The binder covered a mixed surface of strands and loops on a ricin B lectin domain-containing protein from Orbiliaceae. The strands offered hydrophobic side chains flanked by charged ones, and beside them lay a short loop and the threonine-rich C-terminal tail. The binder was an antibody Fv.

Target sequence: MSLESGRYFIRSKSTHYVLGRHYVEDRSLLPKKILGLSQTAGPPHWIIEKTSDGTYRMMVQGTYTGVIGDKLYAFLLPEPAPVEWILKAHPEHGENIYSIETKSGEGWTVEDQPESQINIHPAQDAPNQLFELVETTTWD

Starting design: VH: QVQLVQSGAEVKKPGASVKVSCKAFGYTFTDNPLHWVRQAPGQGLEWVGWIVPKSGKTNYAQKFQGRVTMTRDTSISTAYMELSRLRSDDTAVYYCARLKSDDDALDIWGQGTMVTVSS VL: DIQMTQSPSSVSASVGDRVTIACRASESIYFLLNWYQQRPGKAPQLLIYAANRLESGVPSRFSGSGSGTDFTLTINSLQPEDFATYYCQQTFSKNVTFGGGTKLEIK

The predicted pose of the binder on its target:
Amino acid sequence: MSLESGRYFIRSKSTHYVLGRHYVEDRSLLPKKILGLSQTAGPPHWIIEKTSDGTYRMMVQGTYTGVIGDKLYAFLLPEPAPVEWILKAHPEHGENIYSIETKSGEGWTVEDQPESQINIHPAQDAPNQLFELVETTTWD
Amino acid sequence: QVQLVQSGAEVKKPGASVKVSCKAFGYTFTDNPLHWVRQAPGQGLEWVGWIVPKSGKTNYAQKFQGRVTMTRDTSISTAYMELSRLRSDDTAVYYCARLKSDDDALDIWGQGTMVTVSS
Amino acid sequence: DIQMTQSPSSVSASVGDRVTIACRASESIYFLLNWYQQRPGKAPQLLIYAANRLESGVPSRFSGSGSGTDFTLTINSLQPEDFATYYCQQTFSKNVTFGGGTKLEIK
């Protein structure tokens, strides 16, 4: 029932946007926004790692993810500490459909407008809080 | 030079098993997933499965679940594919191929191993 | 599984011709499509990855295009050594699939 550690693409069930960092970012080491991407050369690879506590670390382009305010970010530096995410399966919505939540019950939430940053809002099983996790070939 | 060298041709009877080897040269064996692809005479390419040499993790095409086992020995940079309960329609050339991880493409292929299953 | 449909299944052409080969995925695979060439009696060789990027050493007369579900391999100015079978392959899913192949025969 739980998701295995591996390499995945993450796709919004409601908008079909793939999640990732923008192709053009500033060169600073400040946190980078995680967006819903409608146009991309290819979906970004996510590394999803199950912890011993049954939570997950979610990494894109070598960076773990977490929350600043009500927004999803990738962290290039060890501070702030990344979030250990809770992945909840939603088999009523499809085989590989999950919500991705903080321990306090807030979920990844995609906006309709493309290229918008992913929000962290109260989890309500809304269509824009459901994601298809598509496993690819395992990372080397 | 980067290459994959496979074991020689095999002739088997129905019901037997075959184990094909694939030895890697010229690169770090554990850096890349390895795929197995077969081709029956006059037919197209058919994916059998892949193995991640570092962890030993495998994924098999549904058609081969329960009959195929992929393993590796990292000390000799060699991957193996074993197919059991052979039948005549398993007659094919079996290829191993390296996944170029950054591009998710099979950039280096072995020479192929002909497996003939006949009574 | 994601089905990959190639067309045509075979084509005959003359040296110097421009040839196109189509590949269609049953669902969006974005740019995650590879093309392989297989000459008779040989192992396949990677031609194009990520839909439109030429592998090192591949002649520039080969090009790829497309995204999403519809993809094309083009050979501009066909040469005798291009007689081969061509396969597309999706790499979006961990469950890899190939197209059925297109056999290119030189008239």

None of these designs was made or assayed, so all structures and binding outcomes are predictions. Numbering runs sequentially along each chain rather than by an antibody scheme. Binder residues are labelled heavy-chain or light-chain, and all others belong to the target.

At the start, light-chain Tyr30, Leu32 and Phe92 covered the patch formed by target Phe9, Val18, Pro43 and Val134. Heavy-chain Lys57 and light-chain Lys94 both paired with target Glu135, and heavy-chain Asp104 with target Arg7.

## Trial 1

As for heavy-chain L99R/S101G, the binder ended up with worse predicted binding than the starting design. In CDR-H3, heavy-chain Leu99 had grazed target Thr137, and heavy-chain Ser101 had hydrogen-bonded to Asp140. The variant could not be placed reliably on the target. Losing the hydroxyl or bringing a large charged group near Thr137 may have hurt, but the effects were not separated. The start remained the working design.

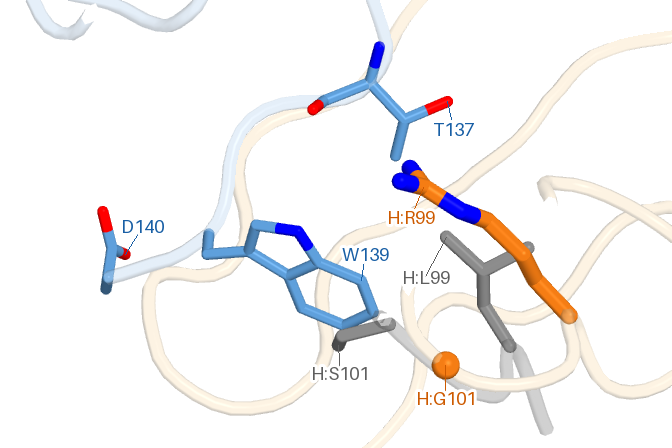
Heavy-chain L99R/S101G near target Thr137, Trp139 and Asp140, with old side chains gray, new ones orange and target residues blue. These views use one predicted model apiece and draw its polar contacts as dashes; the description keeps to bonds found in a majority of the models.

## Trial 2

Heavy-chain V52I/light-chain N52S was evaluated for its effect on binding, and the prediction was unfavorable. Heavy-chain Val52 in CDR-H2 had only brushed target Trp139, while light-chain Asn52 in CDR-L2 had no consistent partner. No dependable pose emerged, and such sparse earlier contacts did not explain the loss. Both edits were dropped.

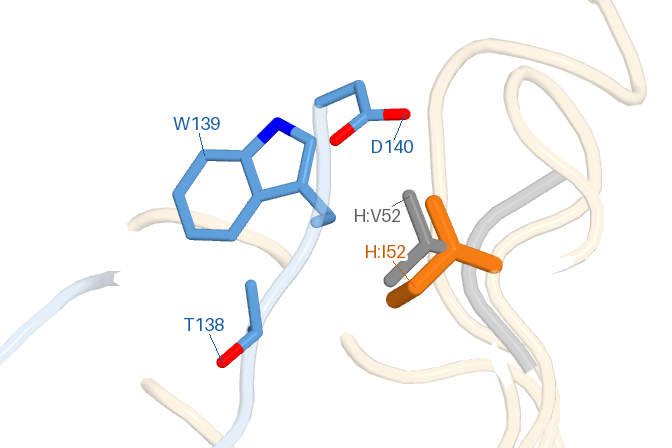
Heavy-chain V52I beside target Thr138, Trp139 and Asp140.

## Trial 3

Predicted binding under heavy-chain K57R was impaired. The CDR-H2 lysine had made a salt bridge with target Glu135 and a hydrogen bond to the backbone of Ser5. Arginine keeps the charge and could in principle do both jobs, but the modelled complex was too uncertain to show why it fell short in this design. Lysine stayed.

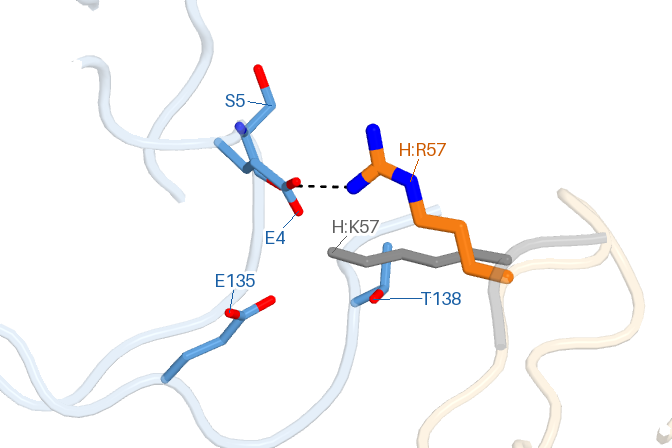
Heavy-chain K57R with target Glu4, Ser5, Glu135 and Thr138.

## Trial 4

Checked in silico, light-chain F31N looked like an upgrade. The CDR-L1 phenylalanine had simply rested against target Ala41. Asparagine kept that packing and added hydrogen bonds to the Ala41 backbone, including one from its own main chain. A loop of small residues leaves its backbone accessible, which probably suited a compact polar side chain better than an aromatic ring. The variant became the working design.

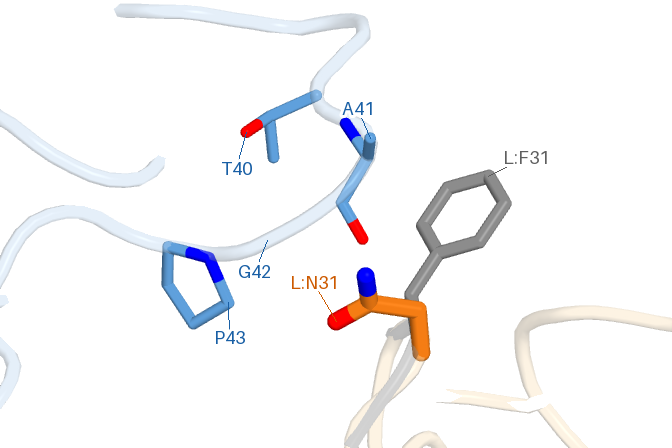
Light-chain F31N against target Thr40, Ala41, Gly42 and Pro43.

## Trial 5

With heavy-chain W50N, the binder was predicted to bind about as well as before. The CDR-H2 tryptophan had packed against target Thr137, whereas asparagine only skimmed Thr137 and Thr138. Meanwhile heavy-chain Ser55 gained a hydrogen bond to Asp140 and heavy-chain Lys57 settled against Thr138, which may have offset the lost packing. The edit was not kept.

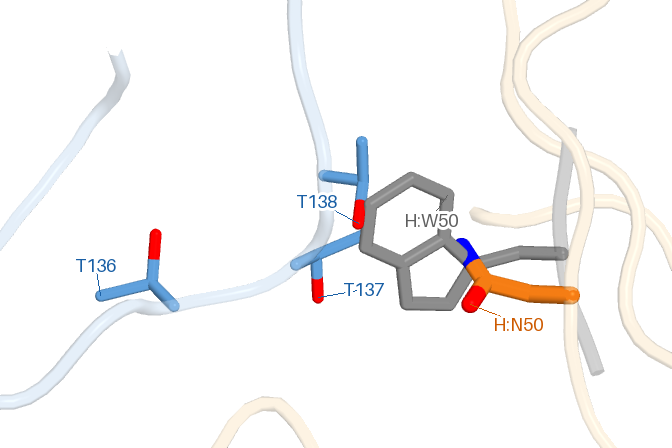
Heavy-chain W50N next to target Thr136, Thr137 and Thr138.

## Trial 6

Heavy-chain D31K was evaluated, and the computed call was neutral. The CDR-H1 aspartate had made no lasting contact, and lysine just reached target Trp139. Heavy-chain Lys57 also picked up a hydrogen bond to Thr138. The edited position seemed too peripheral for a charge reversal to matter, and the working design was unchanged.

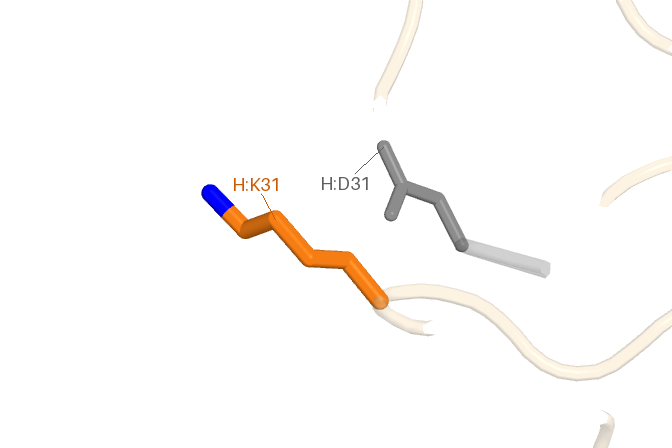
Heavy-chain D31K, with no target residue near enough to draw.

## Trial 7

Modelled binding under heavy-chain K57L was severely impaired. In the working design, the lysine formed a salt bridge with target Glu135. Leucine offers neither a charge nor a side-chain hydrogen-bond donor, so it probably matched this acidic spot poorly, although there was no trustworthy pose to confirm that. The edit was discarded.

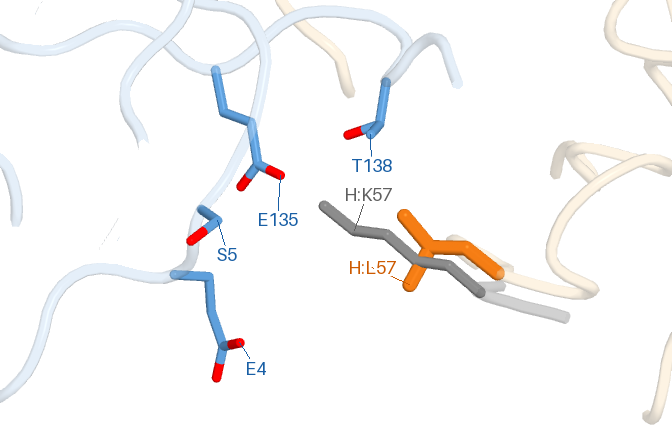
Heavy-chain K57L with target Glu4, Ser5, Glu135 and Thr138.

## Trial 8

In silico, heavy-chain P33A/light-chain N31F looked like a large downgrade. Heavy-chain Pro33 in CDR-H1 had packed against target Thr138, while alanine made only glancing contact with Thr137. The restored light-chain phenylalanine lay against Thr40 and Ala41 without the asparagine's hydrogen bonds. Light-chain Tyr30 also lost its hydrogen bond to Arg11, though light-chain Phe92 gained packing with Pro43. Trial 4 suggested that the reversal contributed, but the share due to losing the proline was unknown. Neither edit was kept.

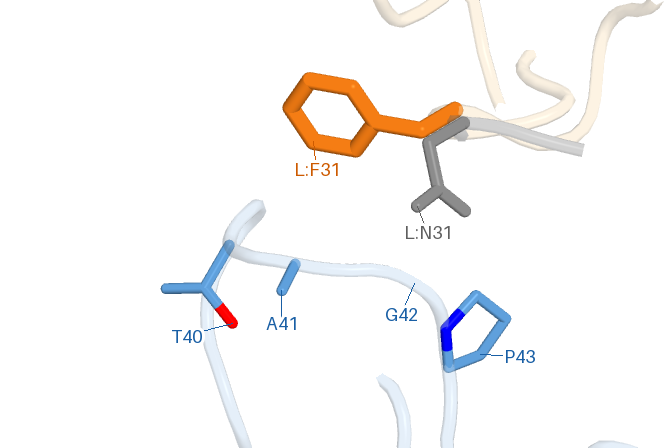
Light-chain N31F against target Thr40, Ala41, Gly42 and Pro43.

## Trial 9

As for light-chain K94T, predicted binding ended up far worse. This CDR-L3 lysine had held target Glu135 by both a salt bridge and a main-chain hydrogen bond, while lying along Glu135 and Thr136. The variant had no reliable placement. Threonine is short, branched and neutral, so it likely could replace neither the charge pairing nor the extended packing. Lysine was retained.

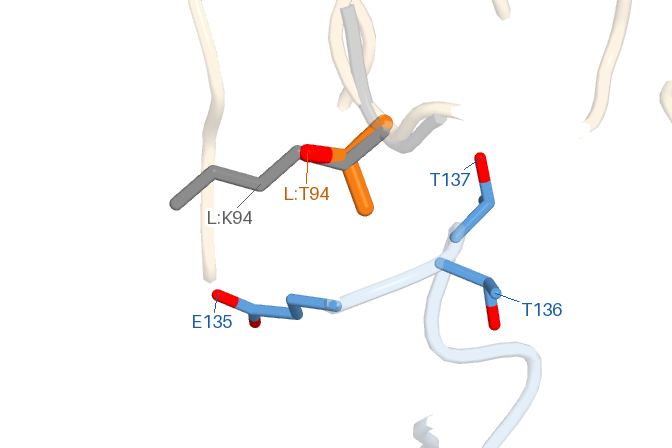
Light-chain K94T, laid onto the earlier design's pose, with target Glu135, Thr136 and Thr137.

## Trial 10

Heavy-chain V52T/S101R was evaluated, and the prediction was favorable. Heavy-chain Val52 had made only faint contact with the target's tail. Threonine, similar in shape but carrying a hydroxyl, packed against Thr138 and hydrogen-bonded to Asp140. Heavy-chain Ser55 and the backbone of heavy-chain Lys54 also gained hydrogen bonds to Asp140.

In CDR-H3, heavy-chain Ser101 had by then only grazed target Arg7, whereas arginine lay against Trp139, a common pairing of a cation with an aromatic ring. Together the edits appeared to secure the end of the tail, though neither was tried alone. Both entered the working design.

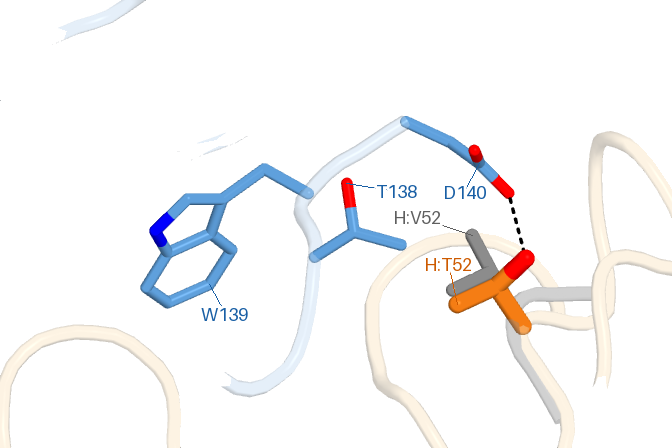
Heavy-chain V52T beside target Thr138, Trp139 and Asp140.

## Trial 11

Predicted binding under heavy-chain K57R/light-chain S93T was improved. Heavy-chain Lys57 had formed salt bridges with target Glu4 and Glu135. Arginine kept the Glu135 bridge, gave up Glu4, hydrogen-bonded to the Ser5 backbone and packed against Thr138. In CDR-L3, light-chain Ser93 had lightly touched Glu135 and Thr136, and threonine extended that loose contact to Val134 and Thr137.

The same arginine had been unfavorable alone in trial 3. The difference could have come from its partner edit or from the edits adopted in between, so the gain could not be assigned to arginine itself. Both edits were carried forward.

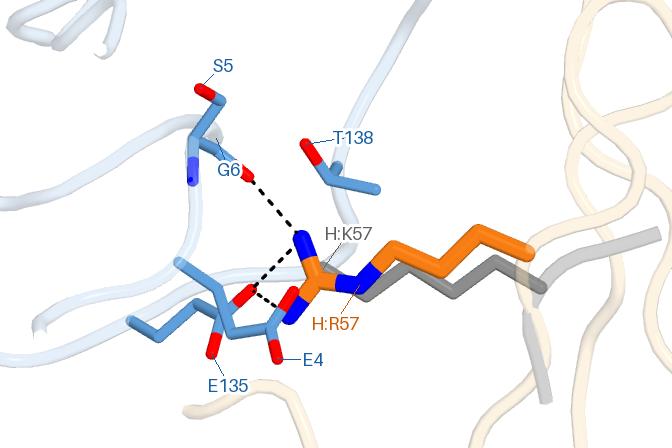
Heavy-chain K57R with target Glu4, Ser5, Gly6, Glu135 and Thr138.

## Trial 12

Checked computationally, heavy-chain L99Q looked like a downgrade. Leucine and glutamine both packed against target Thr137, so the contacts did not account for the difference. One possibility is that a polar amide costs more to shield from water at this spot than a hydrocarbon does. Leucine stayed.

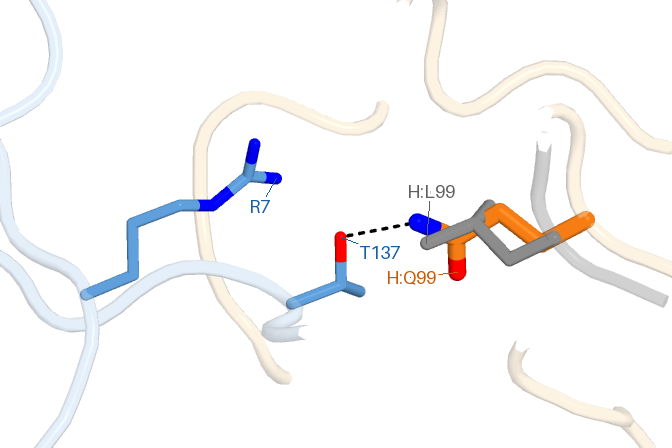
Heavy-chain L99Q near target Arg7 and Thr137.

## Trial 13

With heavy-chain K100S/light-chain T91P, the binder was predicted to bind worse. Neither lysine nor serine at the CDR-H3 position engaged the target consistently. Nor had light-chain Thr91 in CDR-L3, and proline merely brushed Thr136. The cause may have been indirect, since proline restricts the backbone and removes an amide hydrogen, but the lysine could also have mattered. Both edits were dropped.

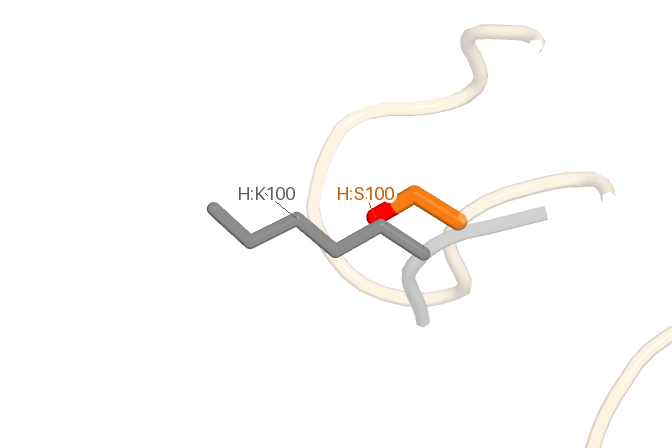
Heavy-chain K100S, with no target residue within drawing range.

## Trial 14

Heavy-chain H35Y/R57F was evaluated, and the computed call was unfavorable. In CDR-H1, tyrosine turned the histidine's marginal contact with target Thr137 into a hydrogen bond. In CDR-H2, phenylalanine kept the arginine's packing against Thr138 but lost the Glu135 salt bridge and the bond to the Ser5 backbone. Those losses plausibly outweighed the gain, in line with the leucine in trial 7. The pair was not adopted.

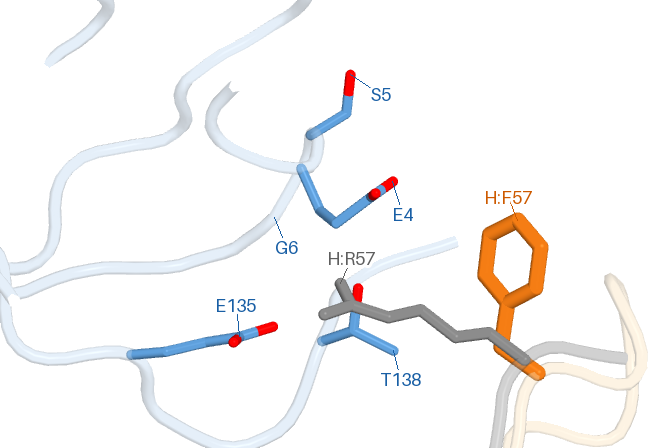
Heavy-chain R57F with target Glu4, Ser5, Gly6, Glu135 and Thr138.

## Trial 15

Modelled binding under heavy-chain P53T/light-chain T91P was impaired. At the CDR-H2 position, proline and threonine alike scarcely reached target Asp140, and the new light-chain proline again brushed Thr136. The clearer change was in CDR-L1, where light-chain Asn31 lost its main-chain hydrogen bond and packing with Ala41, although light-chain Tyr30 gained contact with Gln39. A shift in how the light chain sat may have been responsible. The working design was unchanged.

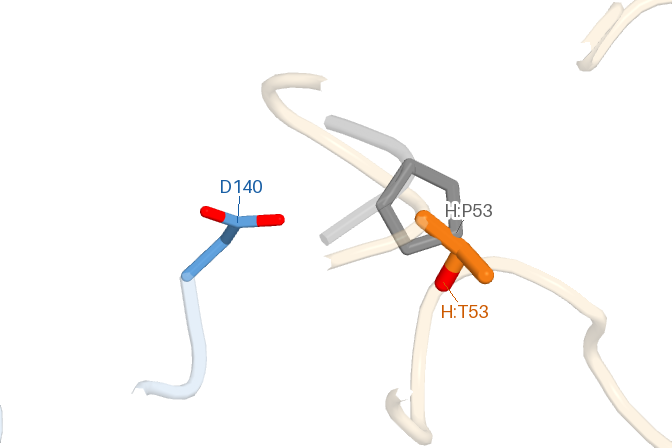
Heavy-chain P53T beside target Asp140.

## Trial 16

In silico, heavy-chain L99Q/light-chain T91P looked like a downgrade. Glutamine kept the leucine's packing against target Thr137 and added a hydrogen bond to it. The proline, like the threonine before it, had no stable target contact, yet light-chain Asn31 again lost its main-chain bond to Ala41. The glutamine had already been unfavorable alone, so the proline's share remained uncertain. Neither edit was kept.

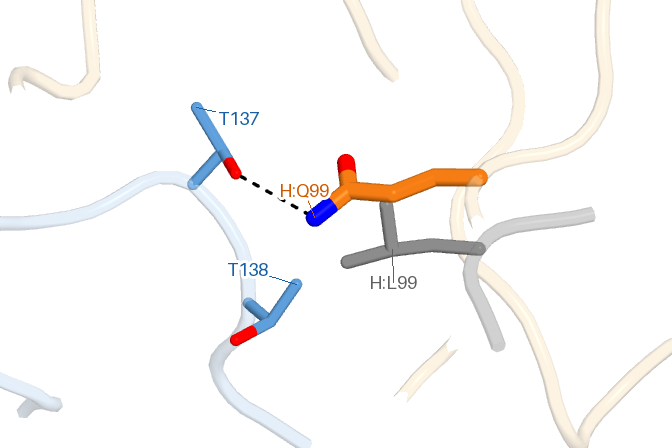
Heavy-chain L99Q near target Thr137 and Thr138.

## The final design

The best design was the one from trial 11, with far better predicted binding than the start and a confidently modelled interface. It carried heavy-chain V52T/K57R/S101R and light-chain F31N/S93T.

Final design: VH: QVQLVQSGAEVKKPGASVKVSCKAFGYTFTDNPLHWVRQAPGQGLEWVGWITPKSGRTNYAQKFQGRVTMTRDTSISTAYMELSRLRSDDTAVYYCARLKRDDDALDIWGQGTMVTVSS VL: DIQMTQSPSSVSASVGDRVTIACRASESIYNLLNWYQQRPGKAPQLLIYAANRLESGVPSRFSGSGSGTDFTLTINSLQPEDFATYYCQQTFTKNVTFGGGTKLEIK

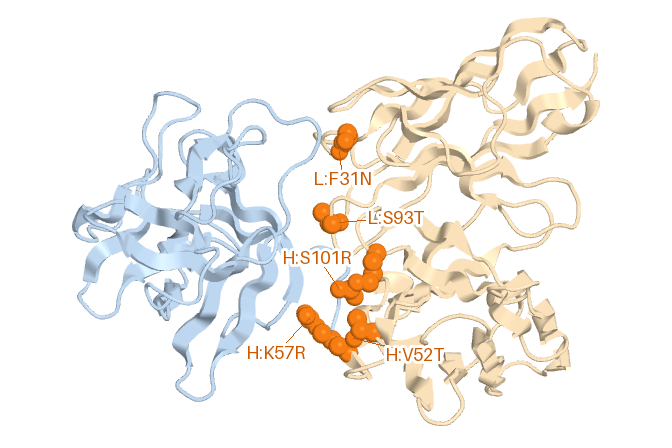
The whole final complex, with the target pale blue, the binder pale orange and side chains that differ from the start as orange spheres.

## What the target wanted

The predictions favored long, positively charged side chains around target Glu135, with lysine at light-chain 94 and lysine or arginine, depending on context, at heavy-chain 57. At the backbone of target Ala41, they favored a small hydrogen-bonding residue, light-chain Asn31.

Along the tail, they favored hydrophobic heavy-chain Leu99 against Thr137, and the pair of heavy-chain Thr52 and Arg101, which offered a hydroxyl to Asp140 and a long side chain to Trp139. Light-chain Tyr30, Leu32 and Phe92 covered the hydrophobic patch and heavy-chain Asp104 paired with Arg7 in both the starting and final models, though none was edited.

The clearest things to avoid were neutral replacements for either partner of Glu135, phenylalanine at light-chain 31 and glutamine at heavy-chain 99. Proline at light-chain 91 was also suspect: it was never tried alone, but every variant carrying it was predicted to bind worse.